The target is an ANTAR domain-containing protein from Roseateles chitinivorans.

Target sequence: MAPTLLQALTTWQEAESHAHRLSLELSAAVAQLDRPKAERMARELQDARNYSAEMLRTTLELLASPEGK

Starting nanobody, numbered sequentially along the chain: DVQLVESGGGLVQAGGSLRVSCAASGRTDSVNLMGWFRQAPGKEREFVAAIALNNGSTYYADSVKGRFTISRDSAKNTVYLQMNSLKPEDTAVYYCAALGLRRDDSSGRLVAIYYWGQGTQVTVSS

Modelled complex:
Amino acid sequence: MAPTLLQALTTWQEAESHAHRLSLELSAAVAQLDRPKAERMARELQDARNYSAEMLRTTLELLASPEGK
Amino acid sequence: DVQLVESGGGLVQAGGSLRVSCAASGRTDSVNLMGWFRQAPGKEREFVAAIALNNGSTYYADSVKGRFTISRDSAKNTVYLQMNSLKPEDTAVYYCAALGLRRDDSSGRLVAIYYWGQGTQVTVSS
Repeated sequence: MAPTLLQALTTWQEAESHAHRLSLELSAAVAQLDRPKAERMARELQDARNYSAEMLRTTLELLASPEGK
Repeated sequence: DVQLVESGGGLVQAGGSLRVSCAASGRTDSVNLMGWFRQAPGKEREFVAAIALNNGSTYYADSVKGRFTISRDSAKNTVYLQMNSLKPEDTAVYYCAALGLRRDDSSGRLVAIYYWGQGTQVTVSS
């Protein structure tokens, strides 16, 4: 089942919020000189950004082809 | 509620550059994303580029990546599409779009809102 525009946009906004929170955690780990945590947060942040980009692509595809709105 | 006015389209030779603009007015506080779509004769509308208004992140279709740049004015109500290295296959009507989430006053639920401009013609001659 394809997501609605509302579902896709909401998912994208949630993904952006998650990535933002991870970016703050990374900054905190760097400031604390906690290298293992900083490396983990950096990997998680990259994954979160990739997911956010994918959800945005889904949203934009729905907007371009508004069938089922 | 939100009005989008595109400008800057025209005729340009292949390899040339052109910049189109989209000015948004009205109740823009609910808009989260602005972008450009295009439609060539006989083809479906396709995504070109978008910018997230909260953090400035940009996104591009593969066909334009490296050639087109989306940006916004510091006031956040105008977006631009700089189109370089233009090809005849870039010929299309370019539409500005705005997309956002709004809480519906009567139901309290989130709804997706979206608006389209009327489009601006870009023609790339060989």

All structures and binding outcomes here come from prediction, and none has been measured.

Problem: Binder Y59, in CDR2, rests against target L56. What does the substitution Y59Q do?

Solution: Predicted binding is improved, and this design becomes the reference, the best so far, on which further steps are built and judged. Glutamine keeps target L56, adds L60 and hydrogen bonds to the backbone of A53. Its flexible stem and polar tip probably suit this stretch of helix better than a rigid ring.

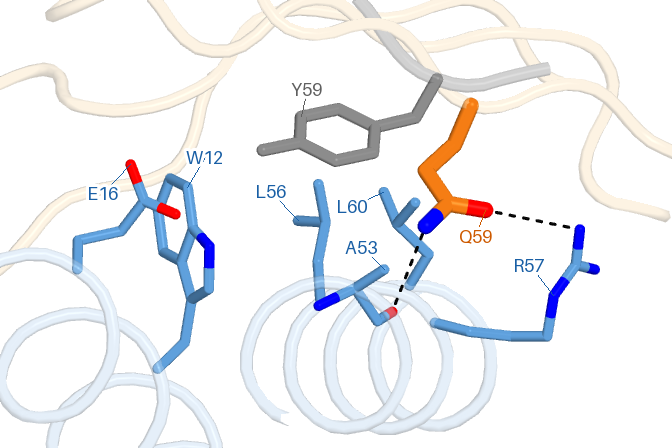
Y59Q near target A53, L56, R57 and L60, with the old side chain gray, the new one orange and target residues blue. Dashes in these pictures mark polar contacts in a single prediction; some don't hold up in repeat predictions, and the text doesn't count them.

Problem: In CDR3, binder L101 lies against target L9 and Q13. How does L101I fare?

Solution: It comes out behind in the prediction, so leucine stays. Isoleucine touches target L6, L9 and T10 but leaves Q13, to which binder N32 now hydrogen bonds instead of packing. Branching nearer the backbone may fit this spot less well.

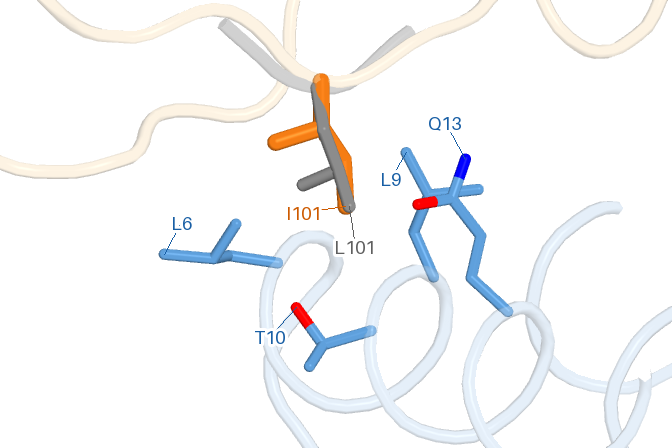
L101I beside target L6, L9, T10 and Q13.

Problem: Binder G100, in CDR3, only grazes target L9. What follows from G100F?

Solution: Predicted binding is essentially unchanged, and glycine is kept. Phenylalanine also just brushes target L9, while binder L101 loses target Q13. The ring seems to find little surface to cover.

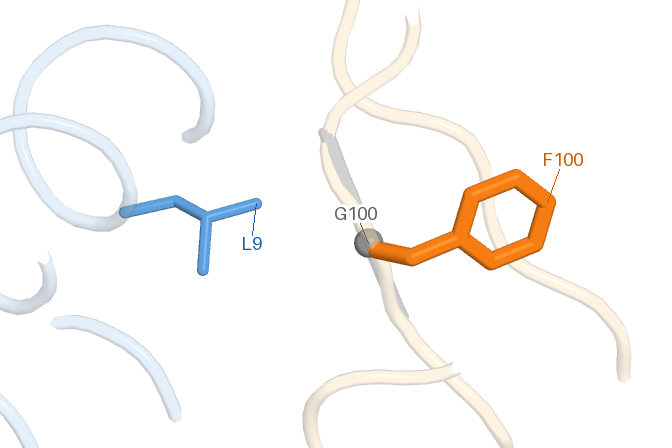
G100F beside target L9.

Problem: Binder L33, in CDR1, contacts target W12, L56 and L60. Binder Y114, in CDR3, meets target L5, L63, G68 and K69, hydrogen bonding to the backbone of the latter two. What happens with L33Y/Y114D?

Solution: The modelled interaction gets far weaker, and the reference stands. The binder can no longer be placed reliably, so there are no new contacts to read. Tyrosine might crowd position 33, but neither substitution can be blamed alone.

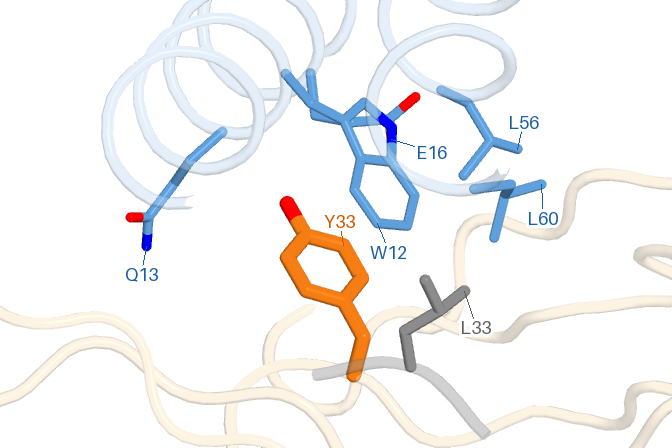
L33Y among target W12, Q13, E16, L56 and L60.

Problem: Binder N54, in CDR2, hydrogen bonds to target E16. What is the effect of N54P?

Solution: It is computed to be unfavorable and is dropped. Proline makes no lasting target contact, and binder N32 trades packing against target Q13 for a hydrogen bond. The likely cost is the missing donor for target E16, though proline may also strain the loop.

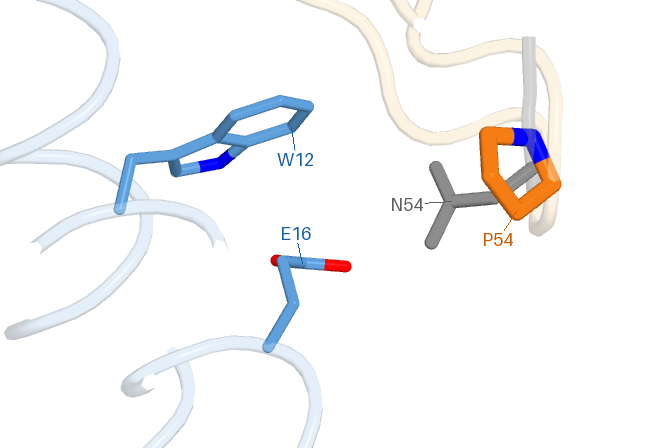
N54P near target W12 and E16.

Problem: Binder L99, in CDR3, sits among target L5, L9 and L63, while binder Y114 spans target L5, L63, G68 and K69. How does L99K/Y114Q compare with the reference?

Solution: It is a much poorer predicted binder and is set aside. No dependable bound arrangement emerges. Burying a lysine charge among leucines is plausibly costly, but its effect cannot be separated from that of replacing the tyrosine.

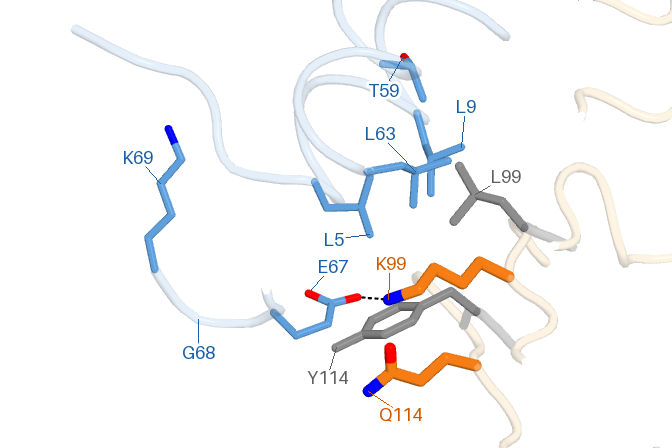
L99K/Y114Q with target L5, L9, L63, G68 and K69.

Problem: Binder Y114 touches target L5 and L63 and bonds to the backbone of G68 and K69. What if Y114F removes its hydroxyl?

Solution: Predicted binding is sharply reduced, so tyrosine remains. Phenylalanine retains target L5 and K69 but loses L63, G68 and the hydrogen bonds. Binder N32, L33 and W116 lose target Q13, W12 and L63 respectively, although binder R45 gains a bond to the target L63 backbone. The hydroxyl may help seat the whole nanobody in this design.

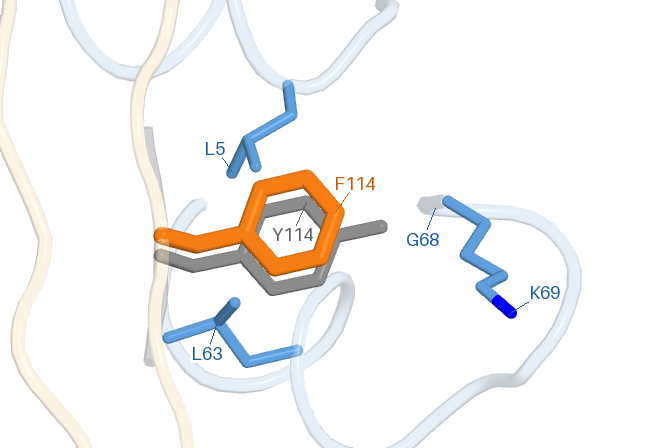
Y114F with target L5, L63, G68 and K69.

Problem: Binder L33 nestles against target W12, L56 and L60. What comes of L33I?

Solution: The modelled interaction gets stronger, and I33 joins Q59 in the reference. Isoleucine keeps target W12 and L56 but gives up L60. Binder F47 gains target R57, and binder N32 loses target Q13. A subtly better fit is possible, though the contacts offer no clear explanation.

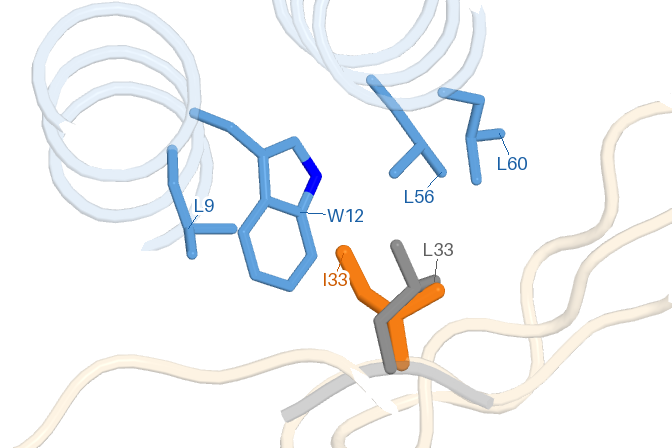
L33I among target L9, W12, L56 and L60.

Problem: Binder N32, in CDR1, now leans on target W12, and binder N54 bonds to target E16. What does N32V/N54F bring?

Solution: The pair comes out far behind in the prediction and is discarded. Valine still meets target W12, but phenylalanine finds no stable partner. Binder L101 and L110 gain target T10 and L6, while binder F47 and L99 lose target R57 and L63. Losing the bond to target E16 may matter, as with N54P, but this step does not isolate it.

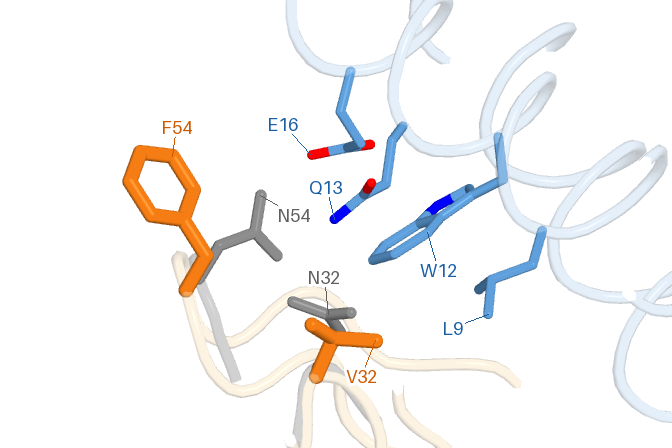
N32V/N54F near target L9, W12, Q13 and E16.

Problem: In the present reference, binder N32 touches target W12, and binder Y114 touches target L5 and L63. How does N32L/Y114D fare?

Solution: Predicted binding is improved, and both substitutions enter the reference. Leucine spreads across target L9, W12 and Q13, while aspartate keeps target L63 and forms a salt bridge with K69. Binder L101 gains target T10, and binder F37 loses target L60. Broader nonpolar contact and charge pairing may both help. Since Y114D also appears in the unfavorable L33Y/Y114D, the accompanying residues evidently matter.

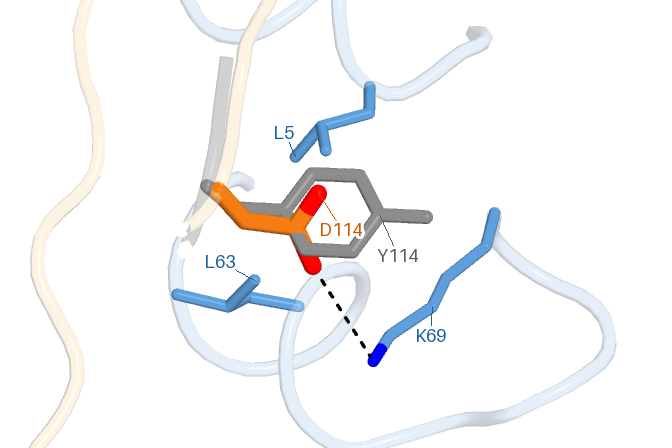
Y114D beside target L5, L63 and K69.

Problem: Binder R103, in CDR3, has no consistent contact with the target. What does R103Y do?

Solution: The prediction stays about level, and arginine is retained. Tyrosine likewise fails to engage, suggesting that this position lies outside the interface.

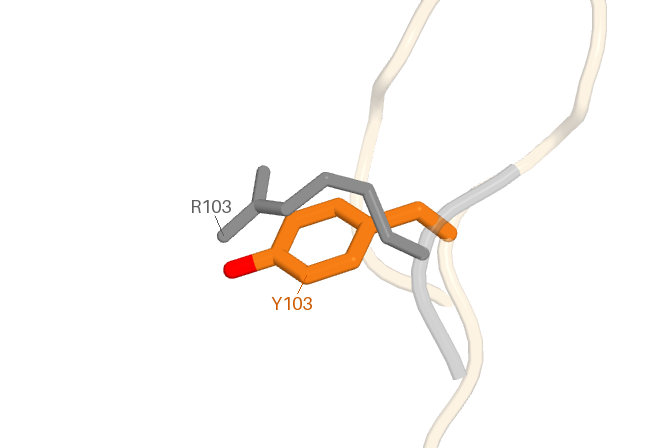
R103Y, with no target residue near enough to draw.

Problem: Binder S57, in CDR2, skims target L56, and binder R103 has no regular target partner. What results from S57N/R103Y?

Solution: The pair is computed to be roughly neutral and is not adopted. Asparagine only brushes target E16 and tyrosine stays unengaged, so neither appears to add useful contact.

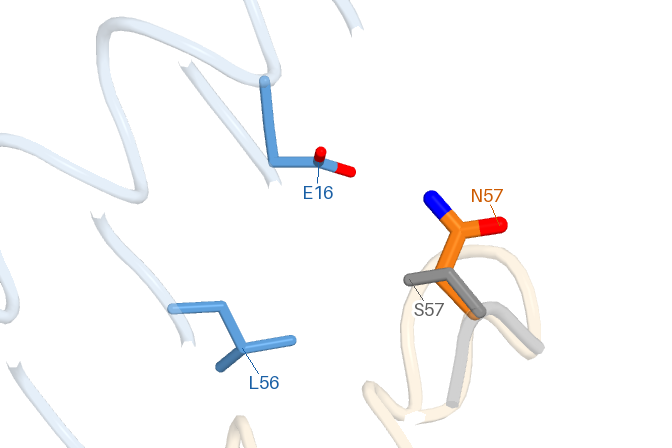
S57N near target E16 and L56.

Problem: Binder S57 still lies at the fringe of target L56. What about S57N alone?

Solution: Predicted binding is about the same, and serine stays. Asparagine again grazes target E16, probably too lightly to matter, and binder F37 regains target L60 without evident benefit.

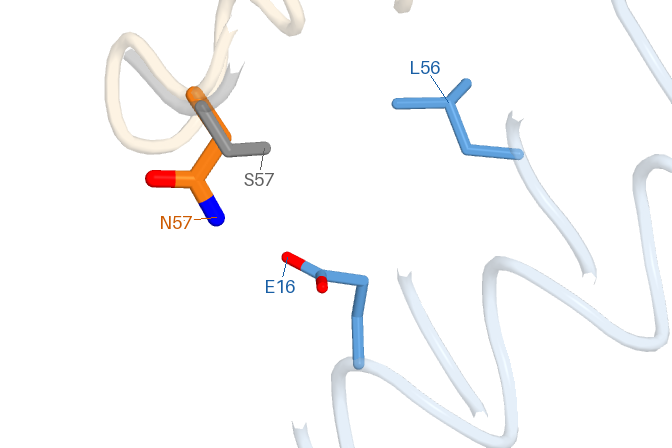
S57N with target E16 and L56.

Problem: Binder G100 makes only glancing contact with target L9. How does G100L compare?

Solution: The modelled interaction holds steady, and the reference keeps glycine. Leucine scarcely reaches target L9, like phenylalanine before it, so the position seems to tolerate bulk without using it.

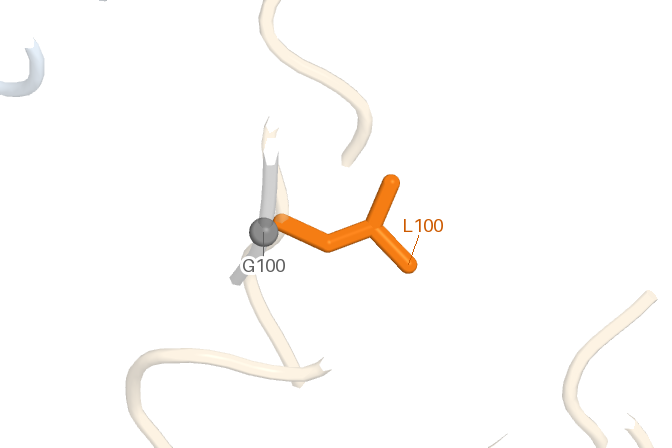
G100L, with no target residue close enough to show.

Problem: Binder I33 presses on target W12 and L56. What happens when I33L restores the starting residue?

Solution: Predicted binding is effectively unchanged, so isoleucine remains. Leucine touches target W12 and L60, and binder L32 loses target W12. The earlier advantage of isoleucine may depend on its surroundings, which now include binder L32 and D114.

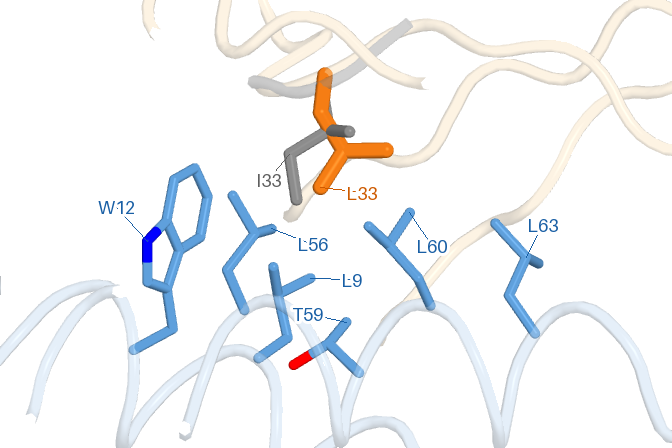
I33L among target L9, W12, L56 and L60.

Problem: Binder S57 lightly touches target L56, while binder S107, in CDR3, makes no persistent target contact. What is the effect of S57N/S107T?

Solution: The design comes out about even in the prediction, and neither substitution is kept. Asparagine skims target E16 and threonine finds no partner, consistent with both positions being peripheral.

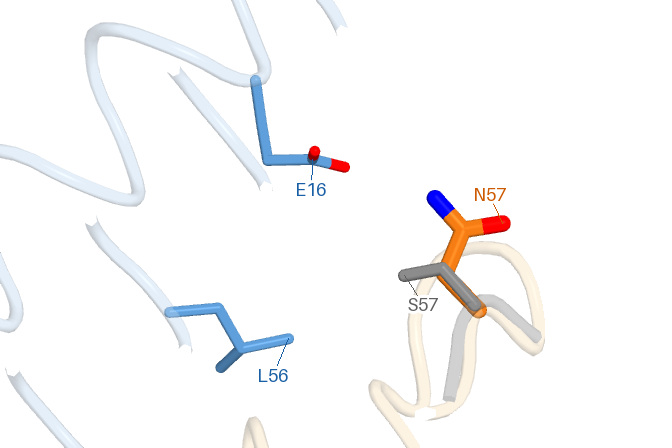
S57N beside target E16 and L56.

Problem: Binder Q59 now lies along target L56, R57 and L60, hydrogen bonding to R57 and the A53 backbone. What does the reversal Q59Y do?

Solution: It gives a poorer predicted binder, so glutamine stays. Tyrosine touches only target L56. The backbone of binder Y60 also loses its bond to target R57. Binder K65 is no longer near that like-charged arginine, but any relief apparently fails to offset the lost contacts.

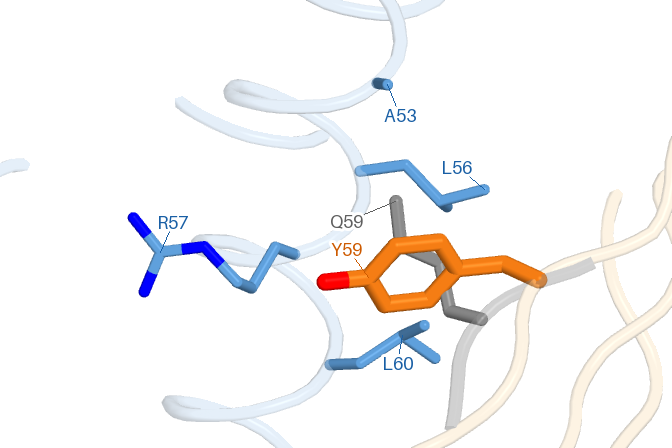
Q59Y with target A53, L56, R57 and L60.

Problem: Binder Q59 engages target A53, L56, R57 and L60, whereas binder I113, in CDR3, has no settled target contact. How does Q59Y/I113L fare?

Solution: Predicted binding is reduced, and the reference stands. Tyrosine rests on target A53 and L56 without hydrogen bonds, and the new leucine stays unengaged. Binder Y60 and K65 again part from target R57, and binder L32 loses target W12. Given the previous step, Q59Y is the likely cause.

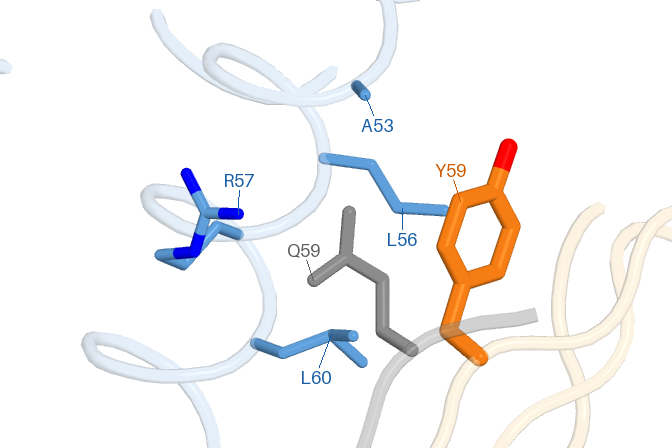
Q59Y beside target A53, L56, R57 and L60.

The best design overall carries N32L/L33I/Y59Q/Y114D. It is a far better predicted binder than the start, with a confidently modelled interface.

Final sequence: DVQLVESGGGLVQAGGSLRVSCAASGRTDSVLIMGWFRQAPGKEREFVAAIALNNGSTQYADSVKGRFTISRDSAKNTVYLQMNSLKPEDTAVYYCAALGLRRDDSSGRLVAIDYWGQGTQVTVSS

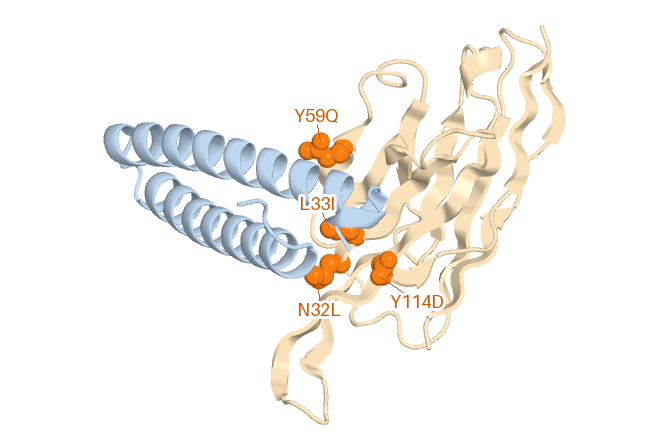
The whole final complex, with the target pale blue, the binder pale orange and the side chains that differ from the start as orange spheres.

The predictions favor a binder that covers the target's helical patch of L5, L6, L9, W12, L56, L60 and L63 with nonpolar side chains. On the binder, that means leucine at 32, 99 and 101 and isoleucine or leucine at 33, supported by framework F37, F47 and W116 and by loop residues A50, A52, L110 and A112.

Around that patch they favor matched polar partners: glutamine at binder 59 for target A53 and R57, and asparagines at binder 54 and 55 for target E16. Binder 114 appears to need a polar link to the target's terminal loop, through either tyrosine's hydrogen bonds or, alongside binder L32, aspartate's salt bridge to target K69.

In the binder, the predictions disfavor tyrosine at 59, proline at 54, isoleucine at 101 and especially phenylalanine at 114. Aromatic rings at 33 or 54 and a charge at 99 are suspect, though seen only in paired substitutions. The changes tried at 57, 100, 103 and 107, which hardly reach the target, make little difference to predicted binding.